# Side-chain swaps in a minibinder against a DUF4276 family protein

The target is a DUF4276 family protein from Aphanizomenonaceae, possibly a single domain of it. All structures and binding effects described here come from computation, and none is measured in a laboratory.

Target sequence: MKNVLEIILPKLIPEHISYICIPHQGKQDLCKSIPKKITAFRFKPETKFIIVHDQDSHDCIKLKSELLEICQNTENQNILIRIICHELESWFLGDLAAVEKAYVLKPQSLSHKQNKSKFRNPDQLNSAKAELRKLVTEYYPGTHSKAIAPYLSLTENKSRSFQIFLDGIKKILN

Starting design: EEEKEIIVIVDNDEELRRFAELARRNGFSFEIIRRHRRRGRRSFQLRIRFPSGDNNTIFIILFV

The two are predicted to dock like this:
């Protein structure tokens, strides 16, 4: 997650806007951190918070409602909550041309598969990571997510969760 | 010359470094006003001061 955000966010956030990314060790750690950070910035109301959580095995609706409740208790309206369905790798399966470029594969060796039913809606895959490992010789999430992220198109991605994430950031900037 | 301040609690050295960098990048003053250690866990209370006329937007991304 961290490597992908650090590559994508500079492309979305204007250079004059400062930001920091703070990693957490799971849902409980994140839930404890949210009120501490948000309430501290009440005297700088231009501060915007973006809460990002992968779905993993959680119920997406339940997870989002838990995070929303915590954020509502802070009375801050500059908070964006985004859940990644089902895992980060669905963003990569939504842009097989980016994967092809990162692995230095022959042109069209993966990108031609993008229109197959499986890859037209990669968010419906329960194990995007397993599907990605079928397409490439090896996939280590930390290393290869960093390699793929620079090539991700911000306009042409079949992952709806990726589009929702991008749109949410663009909206909170306004 | 008026200043505003925030006091934020951070739970580890990595968060401390990230908030210190945010302060430096924006020209804010930064001070550790309290340090705690409980069974190997380190936490810090930070004071960040900035001009009351500062209207620049800052993004803080909290993620798992």
């Amino acid at each position: 997650m961290k490597n992908v955000l650090e590559i994508i966010l500079p492309k979305l956030i204007p250079e004059h806007i400062s930001y920091i990314c703070i990693p957490h060790q799971g849902k409980q750690d994140l839930c404890k951190s949210i009120p501490k950070k948000i309430t501290a910035f009440r005297f700088k109301p231009e501060t915007k918070f973006i809460i990002v959580h992968d779905q993993d095995s959680h119920d997406c609706i339940k997870l989002k409602s838990e995070l929303l409740e915590i954020c509502q208790n802070t009375e801050n309206q500059n908070i964006l909550i985004r859940i990644i369905c089902h895992e980060l790798e669905s963003w990569f399966l939504g842009d097989l041309a980016a994967v092809e470029k990162a692995y230095v594969l022959k042109p069209q060796s993966l990108s031609h598969k993008q229109n197959k039913s499986k890859f037209r809606n990669p968010d419906q895959l329960n194990s995007a990571k397993a599907e990605l490992r079928k397409l490439v010789t090896e996939y280590y999430p930390g290393t290869h997510s960093k390699a793929i992220a620079p090539y991700l198109s911000l306009t042409e991605n079949k992952s709806r969760s990726f589009q929702i994430f991008l749109d949410g950031i663009k909206k909170i900037l306004n | 010359e008026e200043e505003k301040e925030i006091i934020v609690i951070v739970d580890n050295d990595e968060e401390l470094r990230r908030f210190a960098e945010l302060a430096r990048r924006n020209g804010f003053s930064f001070e550790i006003i309290r340090r705690h250690r409980r069974r190997g866990r380190r936490s810090f209370q930070l004071r960040i001061r900035f001009p009351s006329g500062d209207n620049n937007t800052i993004f803080i991304i909290l993620f798992v």

The binder's strand 4 runs between two target strands, forming backbone hydrogen bonds with target S18–H24 on one side and K48–V52 on the other. Binder helix 1 lies across target I20 and I22, while strand 1 meets the target helix bearing K36, K37, A40 and F41.

Each trial modifies the template, meaning the best design so far. Swaps always name binder residues.

## Helix 1 and the neighboring strands

Trial 1, D11E, has a neutral predicted effect, and the template stays. Binder D11 forms salt bridges with target K36 and K37, whereas the longer glutamate pairs only with K36. The bridge from this loop to K37 appears dispensable.

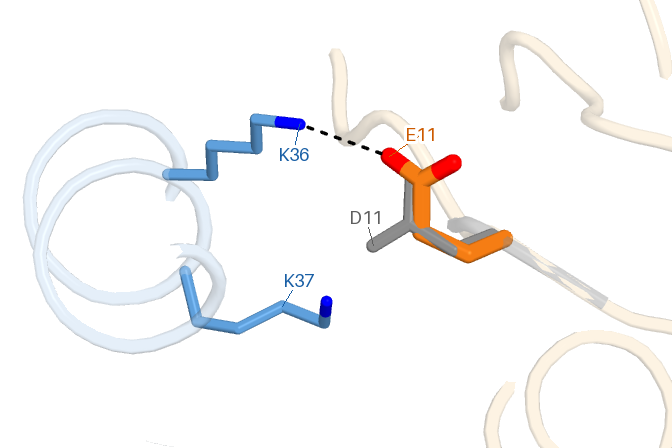
D11E beside target K36 and K37, with the old side chain gray, the new one orange and target residues blue. These views use one predicted model apiece and draw its polar contacts as dashes; the discussion ignores those that don't recur across predictions.

For R18L, trial 2, the predicted effect is positive, and this variant becomes the template. Binder R18 hydrogen-bonds to the backbone of target C21 but sits near the like charge of target K2. Leucine instead rests against target I20 and I22. Removing repulsion and covering nonpolar surface probably outweigh the lost bond.

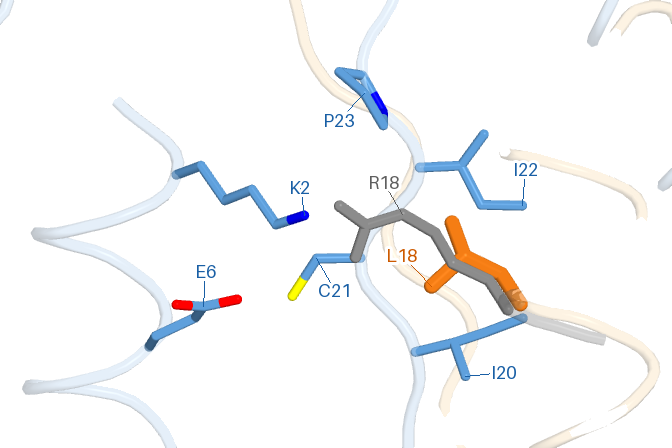
R18L with target K2, E6, I20, C21, I22 and P23.

Trial 3 combines V10D/I61Y, with a strongly negative predicted effect. Binder V10 only grazes target K37, and aspartate makes no stable contact. Binder I61 nestles among target L9, Y19, C21 and I50, but tyrosine faces a different set, including F41 and F49, and its backbone pairs with the opposite target strand. The ring may be too large for the original site, although neither swap is isolated.

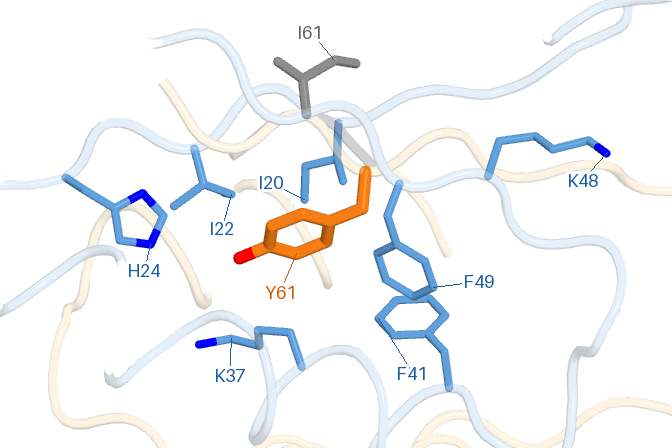
I61Y with target I20, I22, H24, K37, F41, K48 and F49.

The predicted effect of I6Q/E15I in trial 4 is negative. The binder adopts another pose, in which Q6 hydrogen-bonds to the backbone of target Y19 and C21, away from I6's partners, target A40 and F41. Position 15 gives up its contact with target I22 and its salt bridge to K37. Either swap could drive the move.

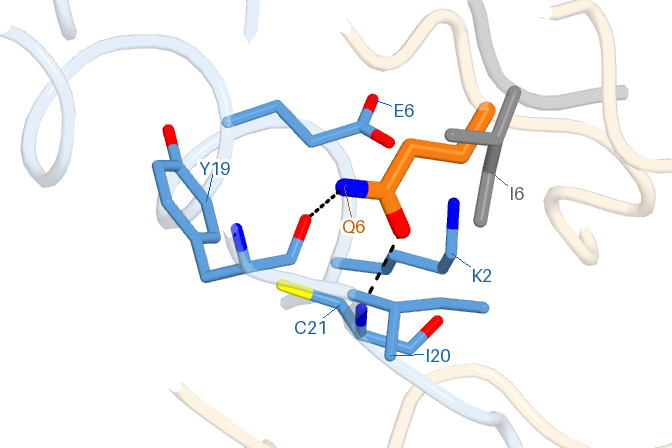
I6Q with target K2, E6, Y19, I20 and C21, the old binder superimposed on the new pose.

In trial 5, I6Y/L18G has a large negative predicted effect. Tyrosine keeps target A40 and F41 and adds F43, but glycine, lacking a side chain, leaves target I22 and scarcely meets I20. Binder R25 also loses its bond to target Y19. Lost nonpolar cover and a more flexible helix are plausible causes, though tyrosine may contribute.

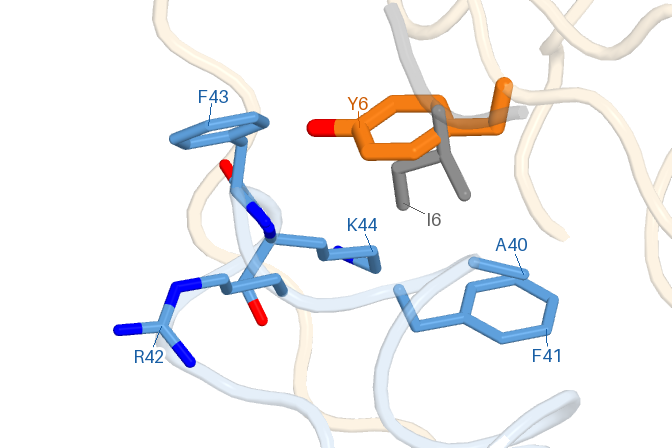
I6Y with target A40, F41, R42, F43 and K44.

F19L alone, in trial 6, produces a strongly negative predicted effect. Binder F19 spans target I20, I22, K37 and F41, and with leucine the complex cannot be modelled reliably. A smaller aliphatic side chain presumably cannot fill the space between the target's strand and helix.

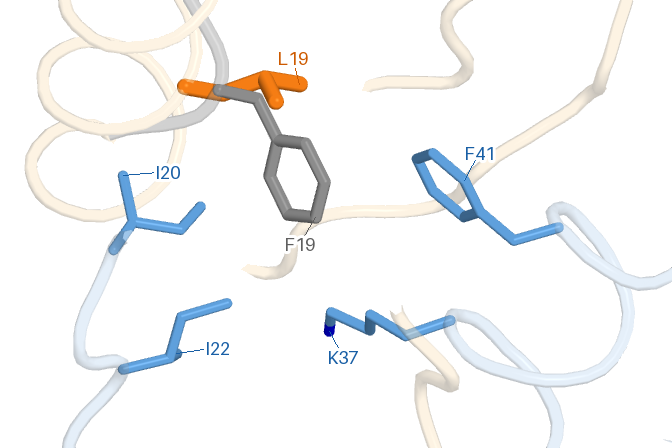
F19L superimposed on the earlier pose, with target I20, I22, K37 and F41.

## Strand 4 and its surroundings

Trial 7 tests I9W/L62Y, and the predicted effect is negative. Tryptophan loses the backbone hydrogen bond that binder I9 makes to target K37. Binder L62 touches target I22, H24 and I34. Tyrosine leaves I22, reaches further residues including L30, S33 and F49, and hydrogen-bonds to the backbone of I34. Meanwhile, binder F63 loses target V52.

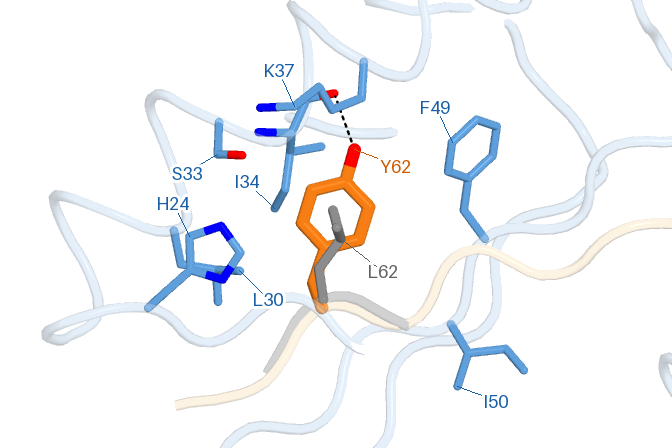
L62Y with target H24, L30, S33, I34, K37, F49 and I50.

Trial 8 isolates L62Y, whose predicted effect is also negative, so this swap suffices for a setback. Tyrosine again touches more of the target, but binder V8 loses target A40 and binder I9 loses its bond to K37. The bulky ring may push against the target helix and unsettle strand 1.

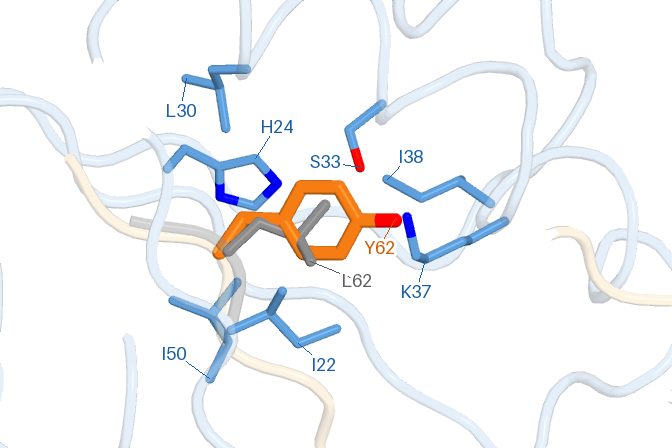
L62Y with target I22, H24, L30, S33, K37, I38 and I50.

With I6Q/F59W in trial 9, the predicted effect is strongly negative. Glutamine leaves target F41 and hydrogen-bonds to R42. Tryptophan retains most of F59's hydrophobic pocket, trading target Y19 for I169, while binder V8 and I9 lose their contacts with target K37. Both I6Q variants fare poorly, but each carries another swap, so blame remains uncertain.

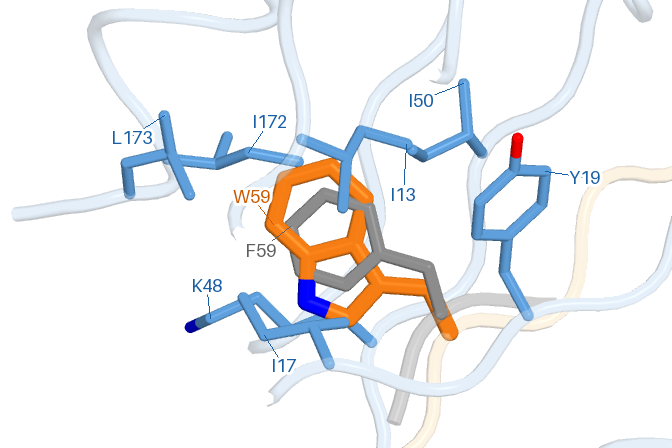
F59W with target I13, I17, Y19, K48, I50, I172 and L173.

Trial 10, E14H on helix 1, is neutral in its predicted effect and is not kept. Histidine preserves the contact with target P23 but drops the salt bridge to K2. That bridge may be worth little, or a new contact between binder I58 and target F41 may compensate.

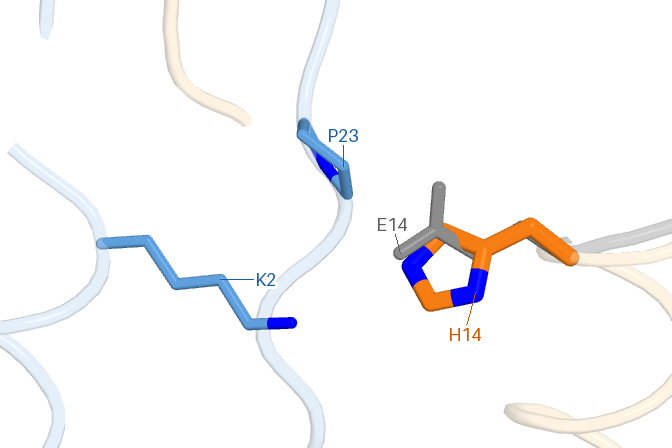
E14H with target K2 and P23.

A large negative predicted effect follows I61T in trial 11. The pose shifts, and threonine lies against target F41 and F49, away from the pocket lined by L9, Y19, C21 and I50. Binder L18 also loses target I20. Together with the tyrosine variant, this suggests that the pocket prefers a medium-sized, fully nonpolar side chain.

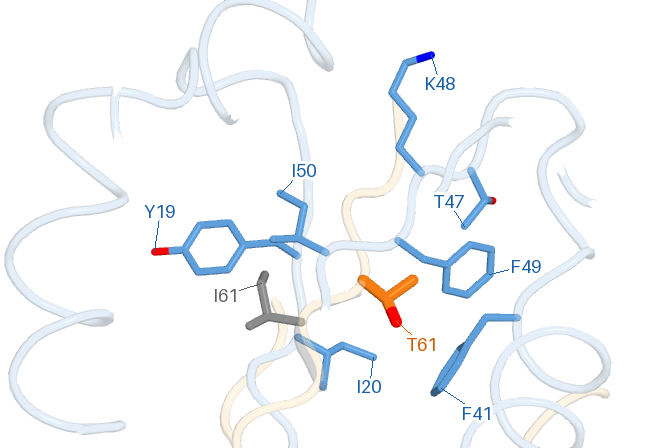
I61T with target Y19, I20, F41, T47, K48, F49 and I50.

For I58P/I60L, trial 12, the predicted effect is strongly negative. Binder I58 touches target K44 and pairs with the backbone of E46 and K48, and proline loses all of this, touching S18 instead. L60 keeps I60's contacts except target T47. Proline has no backbone NH to donate and is the likelier cause, though it is not tested alone.

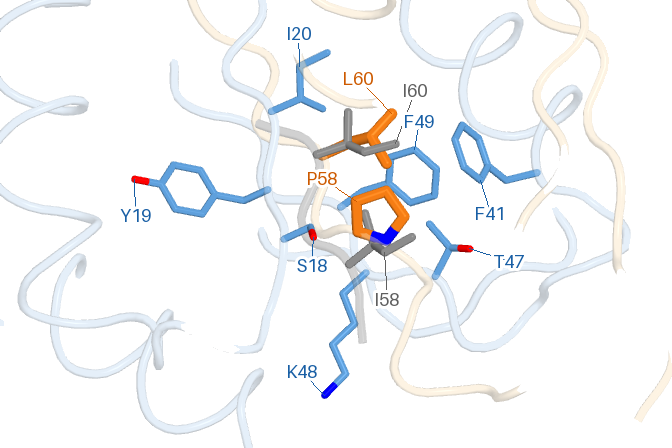
I58P/I60L with target S18, Y19, I20, F41, T47, K48 and F49.

Trial 13 makes the single swap I58M, with a strongly negative predicted effect. No dependable binding arrangement emerges, so no new contacts can explain the result. Isoleucine branches at its β-carbon, which favors strand geometry, and flexible methionine may support the pairing with target E46 and K48 less well.

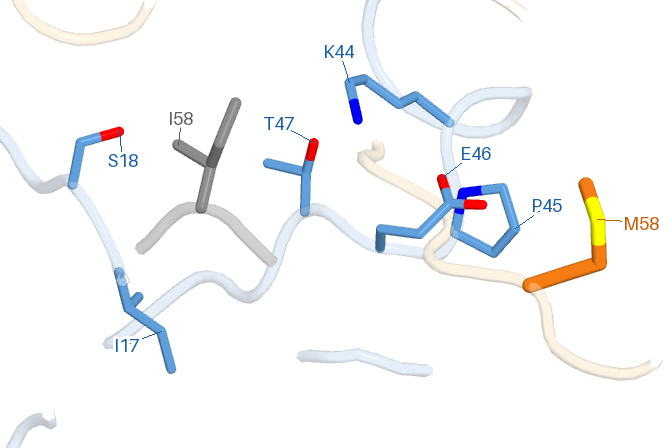
I58M superimposed on the earlier pose, with target I17, S18, K44, P45, E46 and T47.

The predicted effect of V8E/V64P in trial 14 is large and negative, and the binder's placement is uncertain. In the template, V8 lies against target K37 and A40, while V64 touches target G26, L30 and H53 and pairs with the backbone of V52. Charge at a nonpolar contact and proline at the end of the pairing could each be disruptive.

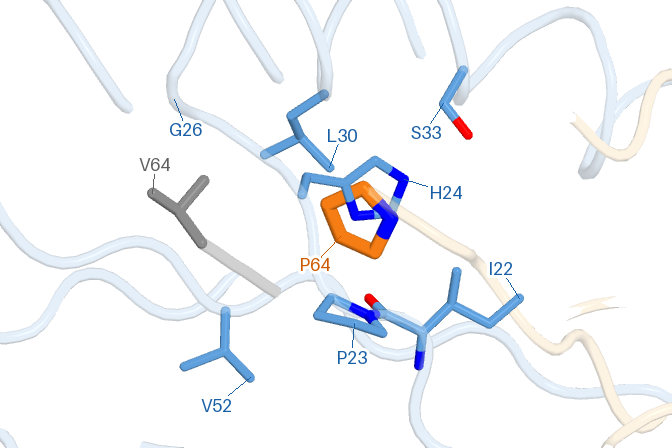
V64P superimposed on the earlier pose, with target I22, P23, H24, G26, L30, S33 and V52.

## Around target K37, F41 and K44

Trial 15 introduces I9E/F28W, for which the predicted effect is positive, and both swaps enter the template. Glutamate loses I9's backbone bond and only brushes target K37, while tryptophan rests against target K44 as phenylalanine does. Elsewhere, binder D54 gains a backbone bond to K44, and binder I58 gains target F41. Added negative charge may suit the nearby lysines, but the contacts give no clear explanation and neither swap can be credited alone.

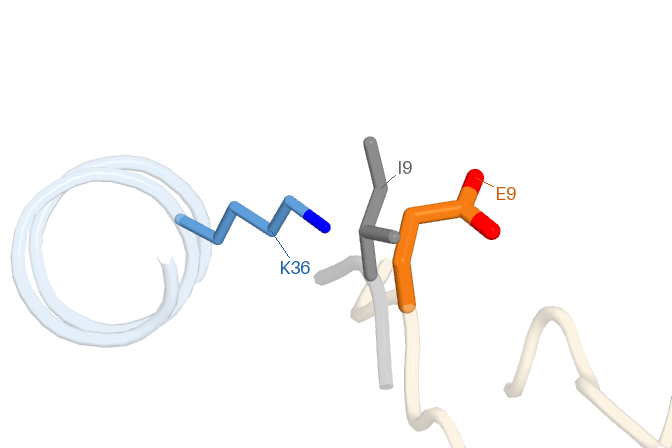
I9E with target K36.

I58V, in trial 16, leaves predicted binding essentially unchanged and is not adopted. Valine loses target F41 and K44 but keeps T47 and the backbone pairing with E46 and K48. Given the proline and methionine variants, β-branching seems to matter more here than reach.

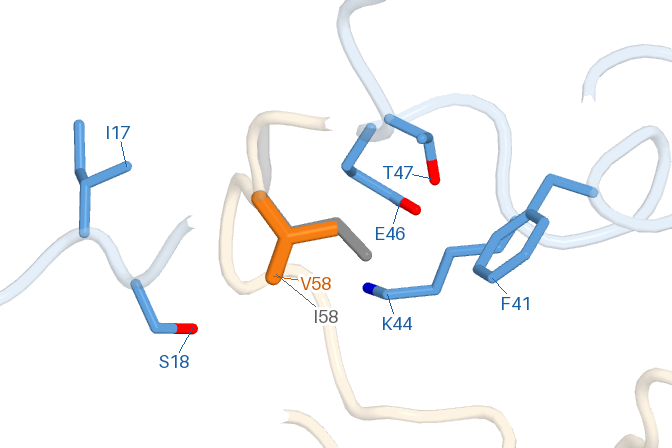
I58V with target I17, S18, F41, K44, E46 and T47.

Trial 17, I6L, has no appreciable predicted effect, so isoleucine stays. Leucine holds target F41 and exchanges A40 for F43, while binder V8 loses target K37. This patch apparently accepts either aliphatic shape.

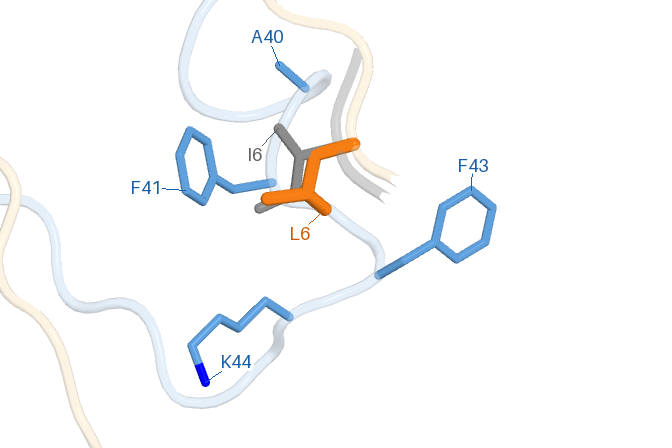
I6L with target A40, F41, F43 and K44.

In trial 18, the predicted effect of I7E/I60N is negative. Position 7 hardly contacts target A40 before or after. N60 keeps its backbone pairing and trades target T47 for I20, but sets a polar amide against F41 and F49. Binder I58 also loses its pairing with target E46. Burying the amide is a plausible cost, though it is not isolated.

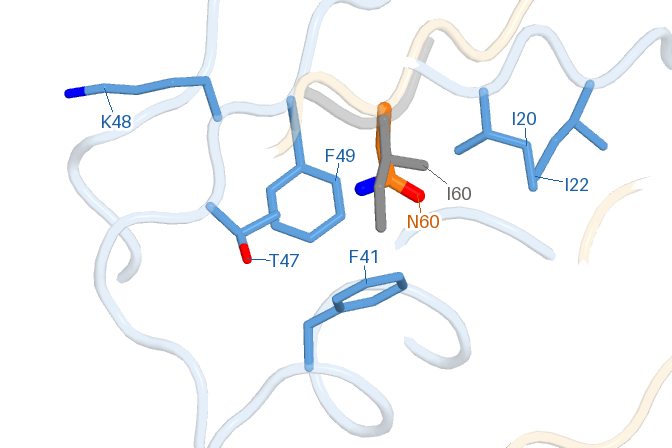
I7E/I60N shown at position 60, with target I20, I22, F41, T47, K48 and F49.

## What the target wants from a binder

The best design is the template from trial 15, carrying I9E/R18L/F28W. It has better predicted binding than the start and a confidently modelled interface.

Final design: EEEKEIIVEVDNDEELRLFAELARRNGWSFEIIRRHRRRGRRSFQLRIRFPSGDNNTIFIILFV

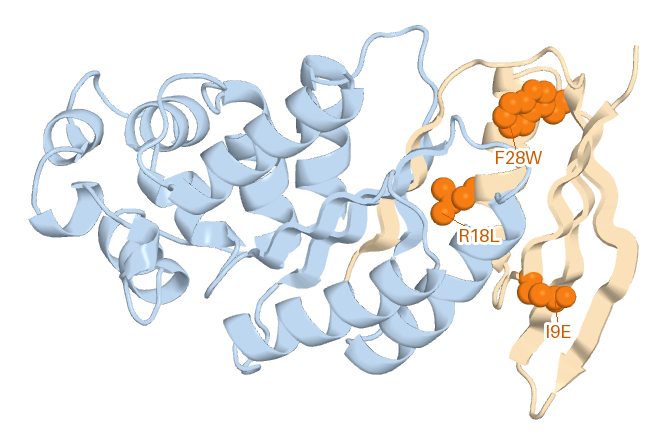
The whole final complex, with the target pale blue, the binder pale orange and side chains that differ from the start as orange spheres.

The predictions favor an unbroken binder strand at positions 58–64, paired with both target strands. It does best with β-branched isoleucine or valine at 58, isoleucine at 61 and leucine at 62. Binder F59, I60, F63 and V64 make extensive nonpolar contacts, although none is tested alone.

On helix 1, the predictions favor leucine at 18 over target I20 and I22, and phenylalanine at 19 reaching target F41. Position 6 accepts isoleucine or leucine, positions 11 and 14 tolerate the swaps tried, and E9 and W28 are supported only as a pair.

The predictions argue against arginine at 18 near target K2, leucine at 19, methionine at 58, threonine at 61 and tyrosine at 62. Paired swaps also suggest avoiding glycine at 18, proline in the pairing segment, and polar residues at 6, 8, 60 or 61. Side chains that fit their sites and preserve the strand pairing are favored over those that simply touch more of the target.